The starting design is a nanobody (VHH) modelled against a nuclear transport factor 2 family protein from Kribbella. All structures and binding effects described here are computed predictions, not laboratory measurements.

Target sequence: MTATETLLELEDQLWRANREGDGSFYAHWLREDALAVSKYGIIDKAAAVPGIQANHSPYLRTPRTDEKVIIVDENTAVITYRVEVTVLLDGQEAQFPSYASTVWNNTSGDWRVVFHQQTAL

Starting design: EVQLVESGGGLVQPGGSLTLSCAASGFTVSRYAMAWYRQAPGKKRELVAFITTDGSTEYMDSVKGRFTISRDNAKNSVYLQMNSLRAEDTAVYYCAAGLSFLGPLSWGQGTLVTVSS

Predicted starting complex, target first:
Amino acid sequence: MTATETLLELEDQLWRANREGDGSFYAHWLREDALAVSKYGIIDKAAAVPGIQANHSPYLRTPRTDEKVIIVDENTAVITYRVEVTVLLDGQEAQFPSYASTVWNNTSGDWRVVFHQQTAL
Amino acid sequence: EVQLVESGGGLVQPGGSLTLSCAASGFTVSRYAMAWYRQAPGKKRELVAFITTDGSTEYMDSVKGRFTISRDNAKNSVYLQMNSLRAEDTAVYYCAAGLSFLGPLSWGQGTLVTVSS
């Protein structure tokens, strides 16, 4: 598989982990200094792992569109896309679209997330 | 296992005050962003206030100076002090937690606030 194909698969698994509350995926695939940023602030790995494990309201669907992979160098890549998260609120589906970016880095030997940001639409 | 339970809603006259409480279980509130949202009949659910892990707070413009969000880590709870209530503050109020690295929030079941004379 190319680096691009590998990274797109890893991004898909990152969103699967988010939909399913898979803290083990986060524990392995987030770099120790990883940060996520949104309008609610910054969350680090130490909070993200137990947070996803505790989440009772996992996402129903997270389709991504307009995916692009920017190879910065042999160790760093950025993936950008539009994502539409569907959740269940009081028995009703609600959609939350955003543009997103994820930075992956492999200097530890494996690709791991170092940064994620969403701009809510 | 994770639960967010709101309480303290009720009927209050304009100019009155209420304190909403959100008791959390299954996670530690101090580790996550916590928020209050509200939804009036026929309207979209809107962000009222949030508090970050470091204690920074933000408010929607129409409630600034009237509402205060706070956190009591010992009780694993979040509060919304609502003063100078107006008819347009009538809504179901929801507690929410930012448990996900990739958003969005985890939600409580809501508590009704009615402001009428």

Numbering runs sequentially along each chain and follows no antibody scheme. The binder's CDR3 loop sets Phe101 in a largely hydrophobic pocket, with Leu102 alongside. CDR1 meets the target's helix around Ala47, while the binder's Ala33, Tyr37, Leu47, Phe50 and Leu105 surround the target's Tyr40.

## Tyr32Arg

Q: What happens when CDR1 takes the replacement Tyr32Arg?

A: The candidate underperforms the starting design in silico. Tyr32 lies against the target's Ile43, Ala47 and Gly51 and hydrogen-bonds to the Ala47 backbone. The arginine version cannot be placed reliably, but a flexible, charged side chain probably suits this nonpolar patch less well.

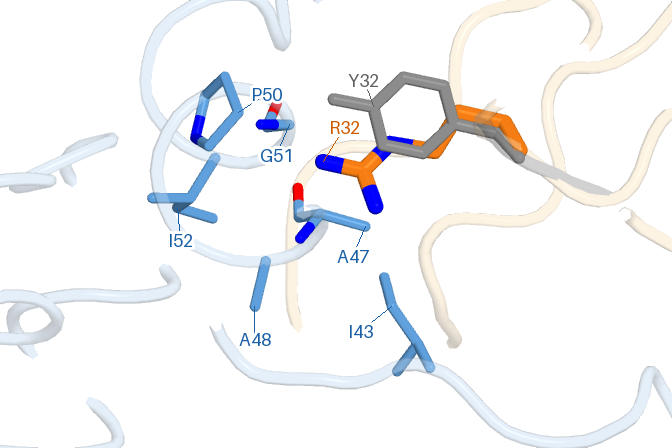
Tyr32Arg overlaid on the earlier pose, with the old side chain gray, the new one orange and target residues, including Ile43, Ala47 and Gly51, blue. Here and below, any dashes link polar atoms that lie close in one sampled model; the text goes by what most predictions agree on, which may be fewer bonds.

## Leu99Asn

Q: How does Leu99Asn fare in CDR3?

A: It gives a poorer predicted binder. Leu99 rests on the target's Gly51 and Asn55, and its backbone hydrogen-bonds to that of the target's Ile52. Asparagine's contacts are uncertain; though similar in size, it may be too polar to reproduce that packing.

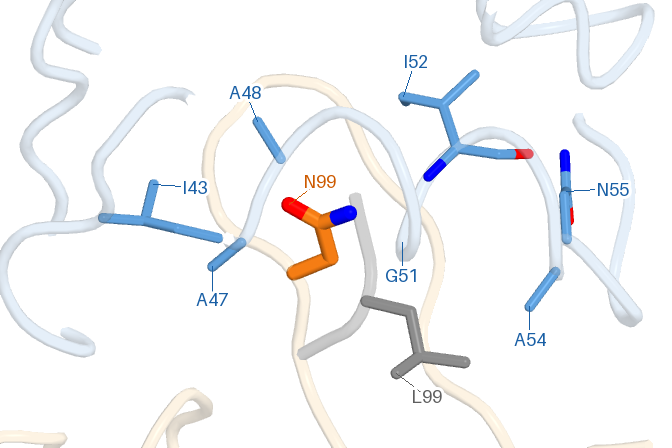
Leu99Asn beside the target's Gly51, Ile52 and Asn55.

## Leu99Thr

Q: What about Leu99Thr at the same position?

A: This candidate underperforms the start by a wide margin in silico. No dependable pose emerges. Shorter and partly polar, threonine may fail to cover the target's Gly51 and Asn55 as leucine does.

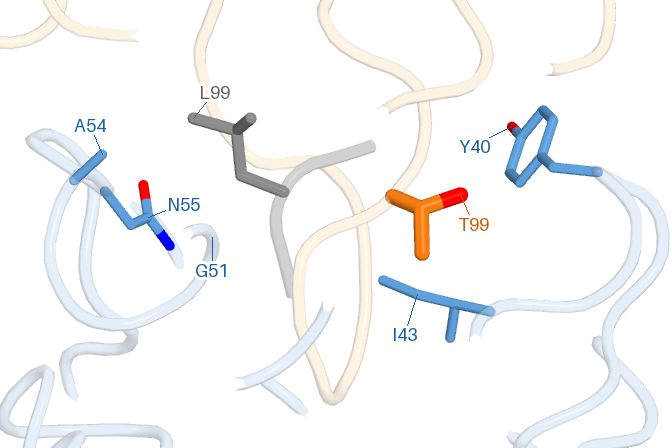
Leu99Thr superimposed on the earlier pose, near the target's Gly51, Ala54 and Asn55.

## Phe101Ile

Q: What does Phe101Ile do in CDR3?

A: The result is a far poorer predicted binder. Phe101 nestles among the target's Tyr26, Leu30, Ala34, Leu35, Ala36, Ala48, Val113 and His116. Isoleucine's placement is unresolved, but hydrophobicity alone seems insufficient without the ring's reach and flat shape.

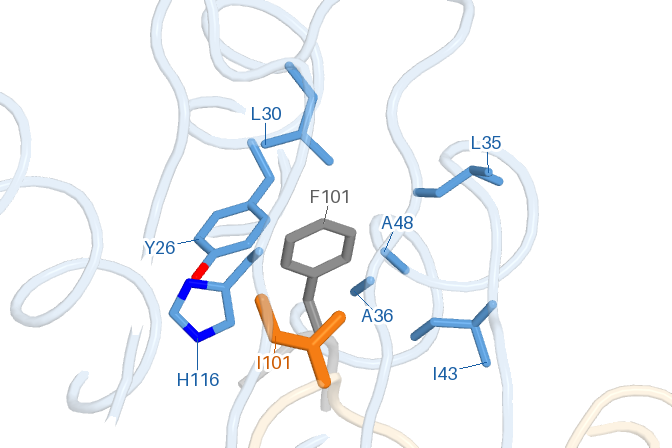
Phe101Ile among the target's Tyr26, Leu30, Ala36 and His116.

## Phe50Gln

Q: How does the CDR2 replacement Phe50Gln compare?

A: In silico, it underperforms the start. Phe50 leans on the target's Lys39 and Tyr40, and an aromatic ring plausibly matches their carbon-rich surfaces better than an amide. Where glutamine would sit remains unclear.

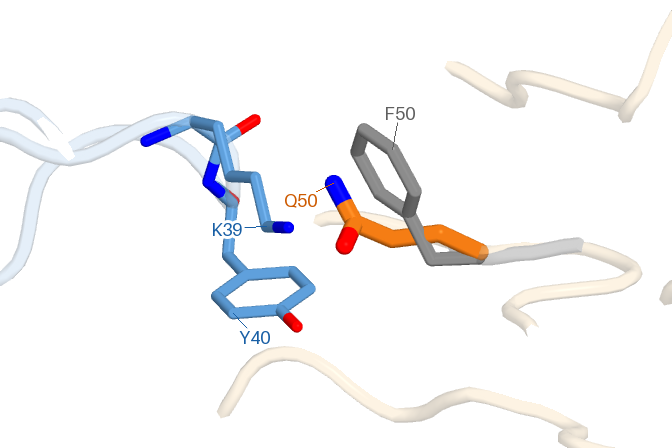
Phe50Gln laid onto the earlier pose, with the target's Lys39 and Tyr40.

## Leu99Gln

Q: Back in CDR3, what follows from Leu99Gln?

A: The candidate is a poorer predicted binder, with no trustworthy pose. Glutamine is long enough to stand in for leucine against the target's Gly51 and Asn55, which suggests that nonpolar character matters here.

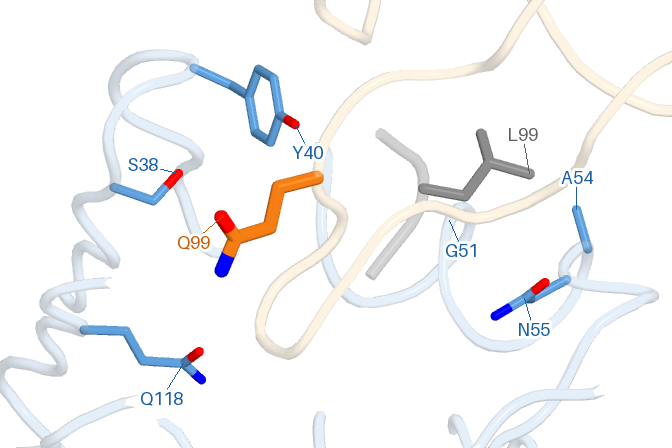
Leu99Gln overlaid on the earlier pose, near the target's Gly51, Ala54 and Asn55.

## Tyr32Phe

Q: What is the effect of Tyr32Phe, which removes a hydroxyl from CDR1?

A: It underperforms heavily in silico. The ring remains, but phenylalanine cannot make tyrosine's hydrogen bond to the target's Ala47 backbone. That bond may anchor the loop, although the new complex is too uncertain to confirm this.

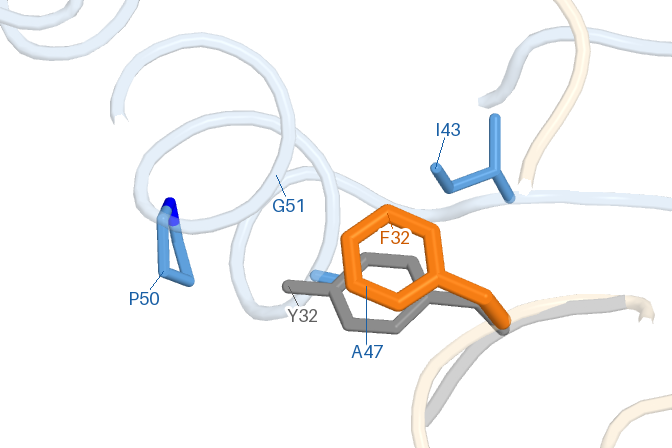
Tyr32Phe superimposed on the earlier pose, with the target's Ile43, Ala47 and Gly51.

## Arg31Tyr

Q: How does Arg31Tyr fare next door?

A: It makes a poorer predicted binder than the start. Arg31 hydrogen-bonds to the backbone of the target's Ala46. The stiffer tyrosine may struggle to reach the same spot, though its contacts cannot be assigned.

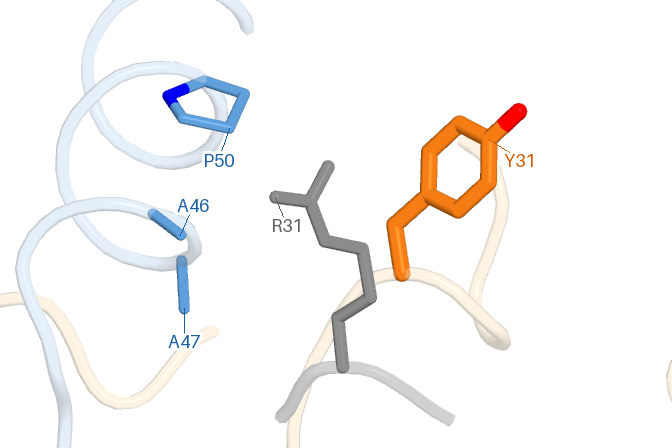
Arg31Tyr beside the target's Ala46, Ala47 and Pro50.

## Arg31Phe

Q: And Arg31Phe?

A: This also underperforms in silico, without settling into a reliable pose. Phenylalanine's side chain has no donor for the target's Ala46 backbone. Both aromatic results suggest that the position prefers a long, flexible hydrogen-bond donor.

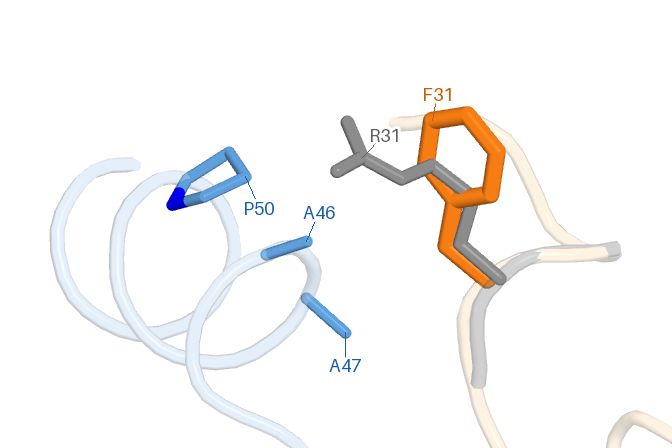
Arg31Phe laid onto the earlier pose, near the target's Ala46, Ala47 and Pro50.

## Leu99Asp

Q: What comes of adding a negative charge to CDR3 with Leu99Asp?

A: A much poorer predicted binder results, so the start remains the best design so far. The new geometry is uncertain, but shielding a charge from water where leucine meets the target's Gly51 and Asn55 is probably costly.

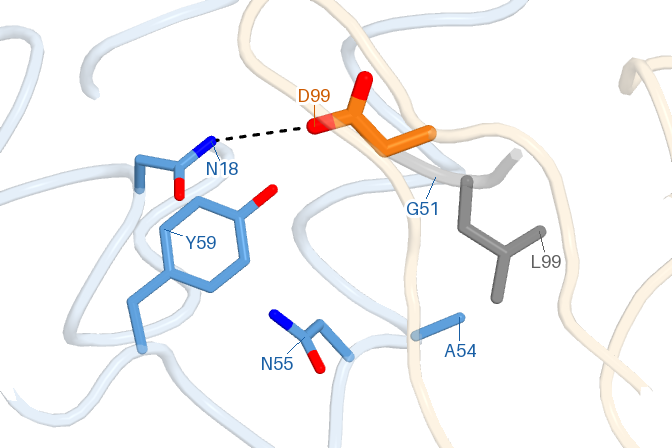
Leu99Asp with the target's Gly51, Ala54 and Asn55.

## Gly98Ile

Q: What happens with Gly98Ile, one position earlier in CDR3?

A: The candidate outperforms the start in silico and becomes the best design so far. Glycine only grazes the target's Ile43, whereas isoleucine presses against the target's Tyr40. The added nonpolar packing apparently outweighs a lost hydrogen bond between the binder's Ser106 and the target's Asn55.

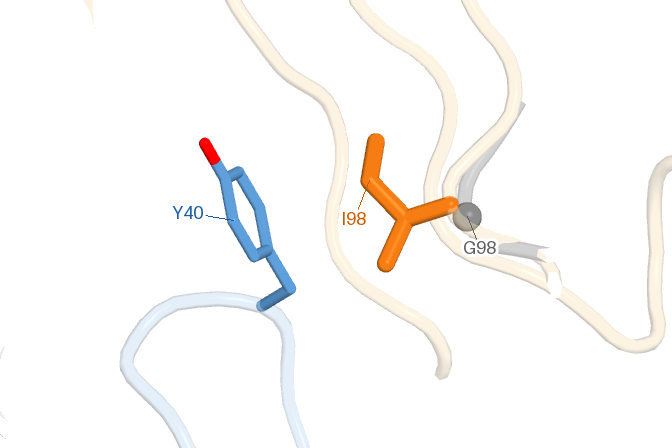
Gly98Ile next to the target's Tyr40.

## Thr53Ser

Q: With Ile98 in place, how does Thr53Ser fare in CDR2?

A: It yields a better predicted binder and is carried forward. Thr53 makes a backbone-to-backbone hydrogen bond with the target's Tyr40 and also bonds to the backbone of the target's Ile42; serine merely brushes Ile42. These local losses do not explain the gain, though the binder's Ser106 regains its bond to the target's Asn55.

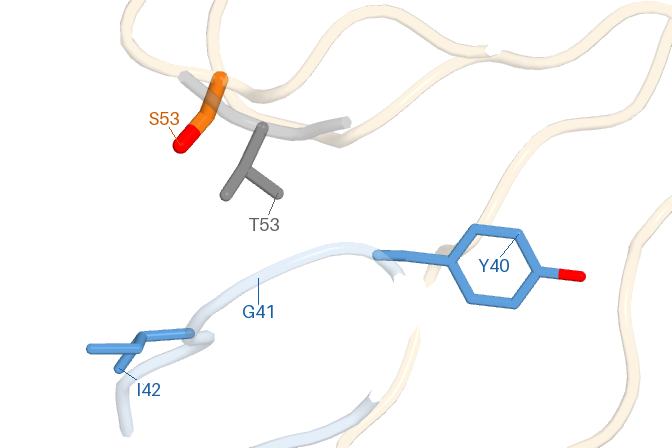
Thr53Ser beside the target's Tyr40, Gly41 and Ile42.

## Phe101Tyr

Q: What does adding a hydroxyl through Phe101Tyr do?

A: The candidate underperforms the best design so far in silico. Tyrosine keeps most pocket contacts, trading the target's Ala34 for Ile43, and the binder's Leu102 now touches the target's Tyr26. The ring still fits, so the cost may lie in burying a polar group.

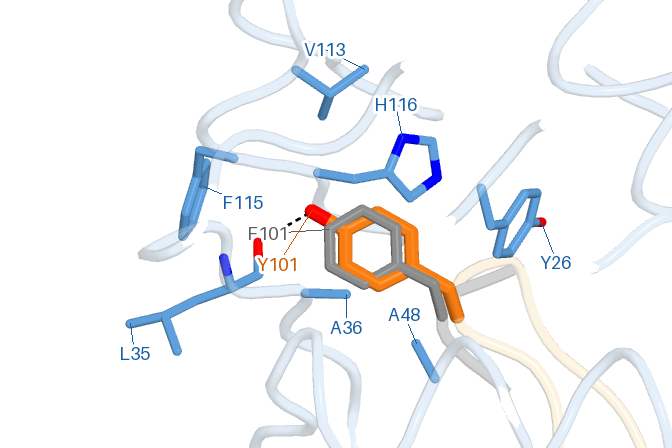
Phe101Tyr among the target's Tyr26, Leu35, Val113 and His116.

## Ser100Tyr

Q: How does the neighboring replacement Ser100Tyr compare?

A: It is a poorer predicted binder. In the best design so far, Ser100 sits against the target's Ile52; tyrosine instead reaches the target's Ala36, Ile43 and Ala48. The binder's Phe101 already uses Ala36 and Ala48, so another ring may crowd the pocket.

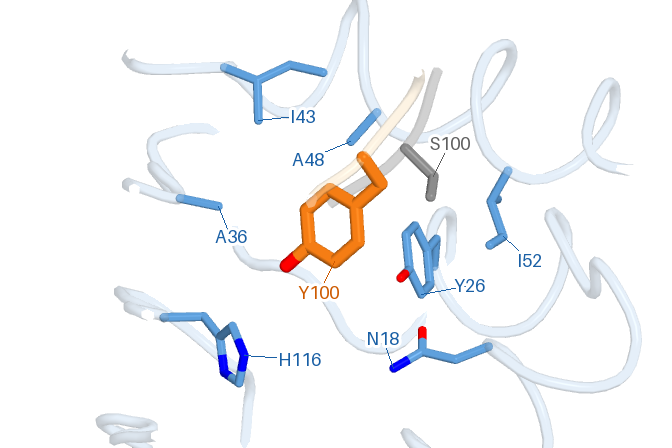
Ser100Tyr with the target's Ala36, Ile43, Ala48 and Ile52.

## Pro104Ser

Q: Farther along CDR3, what follows from Pro104Ser?

A: In silico, it outperforms the best design so far and takes its place. Proline lies against the target's Pro58 and Tyr59, with a backbone hydrogen bond to Asn55. Serine still touches Tyr59, adds a backbone hydrogen bond to it, and bonds to the target's Asn18 and Asn55. A small hydroxyl side chain seems well suited to these amides.

Elsewhere, the binder's Val2 gains packing and a backbone hydrogen bond with the target's His56, and the binder's Leu99 reaches the target's Ala54, which may also help.

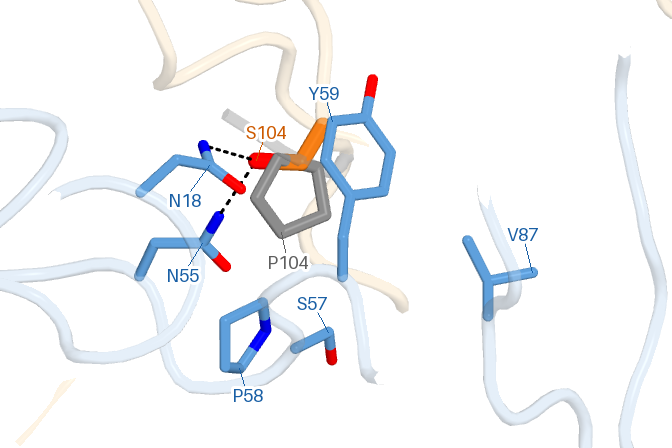
Pro104Ser near the target's Asn18, Asn55, Pro58 and Tyr59.

## Ile98Leu

Q: What is the effect of shifting a side-chain branch with Ile98Leu?

A: The candidate underperforms in silico, so Ile98 stays. Both isomers contact the target's Tyr40, but with leucine the binder's Val2 and Gly103 lose their backbone hydrogen bonds to the target's His56 and Tyr59, respectively. Isoleucine's branch near the backbone may hold CDR3 in a more suitable shape.

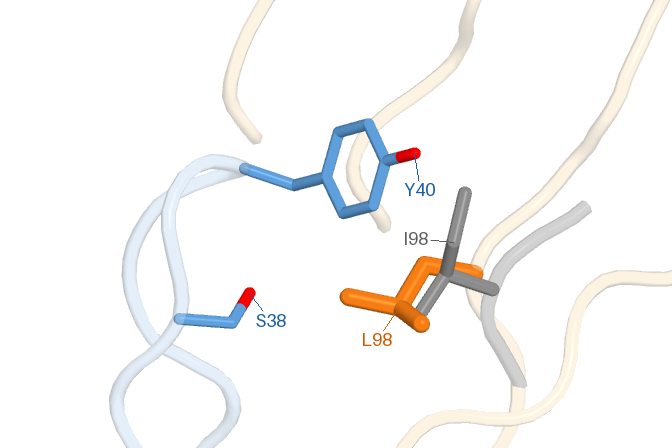
Ile98Leu beside the target's Ser38 and Tyr40.

## The final design

The best design overall carries Thr53Ser, Gly98Ile and Pro104Ser. It is a far better predicted binder than the start, and its interface is modelled with moderate confidence.

Final sequence: EVQLVESGGGLVQPGGSLTLSCAASGFTVSRYAMAWYRQAPGKKRELVAFITSDGSTEYMDSVKGRFTISRDNAKNSVYLQMNSLRAEDTAVYYCAAILSFLGSLSWGQGTLVTVSS

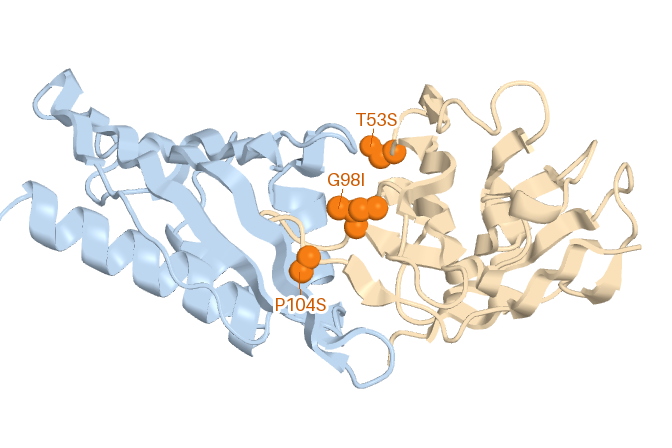
The whole final complex, with the target pale blue, the binder pale orange and side chains that differ from the start as orange spheres.

## What this target wants from a binder

The predictions favor phenylalanine at binder position 101 for the hydrophobic pocket, and nonpolar packing around the target's Tyr40 from the binder's Phe50 and Ile98. Along the target's helix, they favor leucine at binder position 99 and side chains that can hydrogen-bond to the target's backbone, namely Arg31 and Tyr32. Serine is preferred at 100, where room seems limited, at 104, where polar partners are close, and at 53, for less clear reasons.

They disfavor polar or charged residues at 99, aromatic rings at 31, arginine or phenylalanine at 32, glutamine at 50, tyrosine at 100 and isoleucine at 101. Even close relatives, such as tyrosine for Phe101 or leucine for Ile98, weaken predicted binding.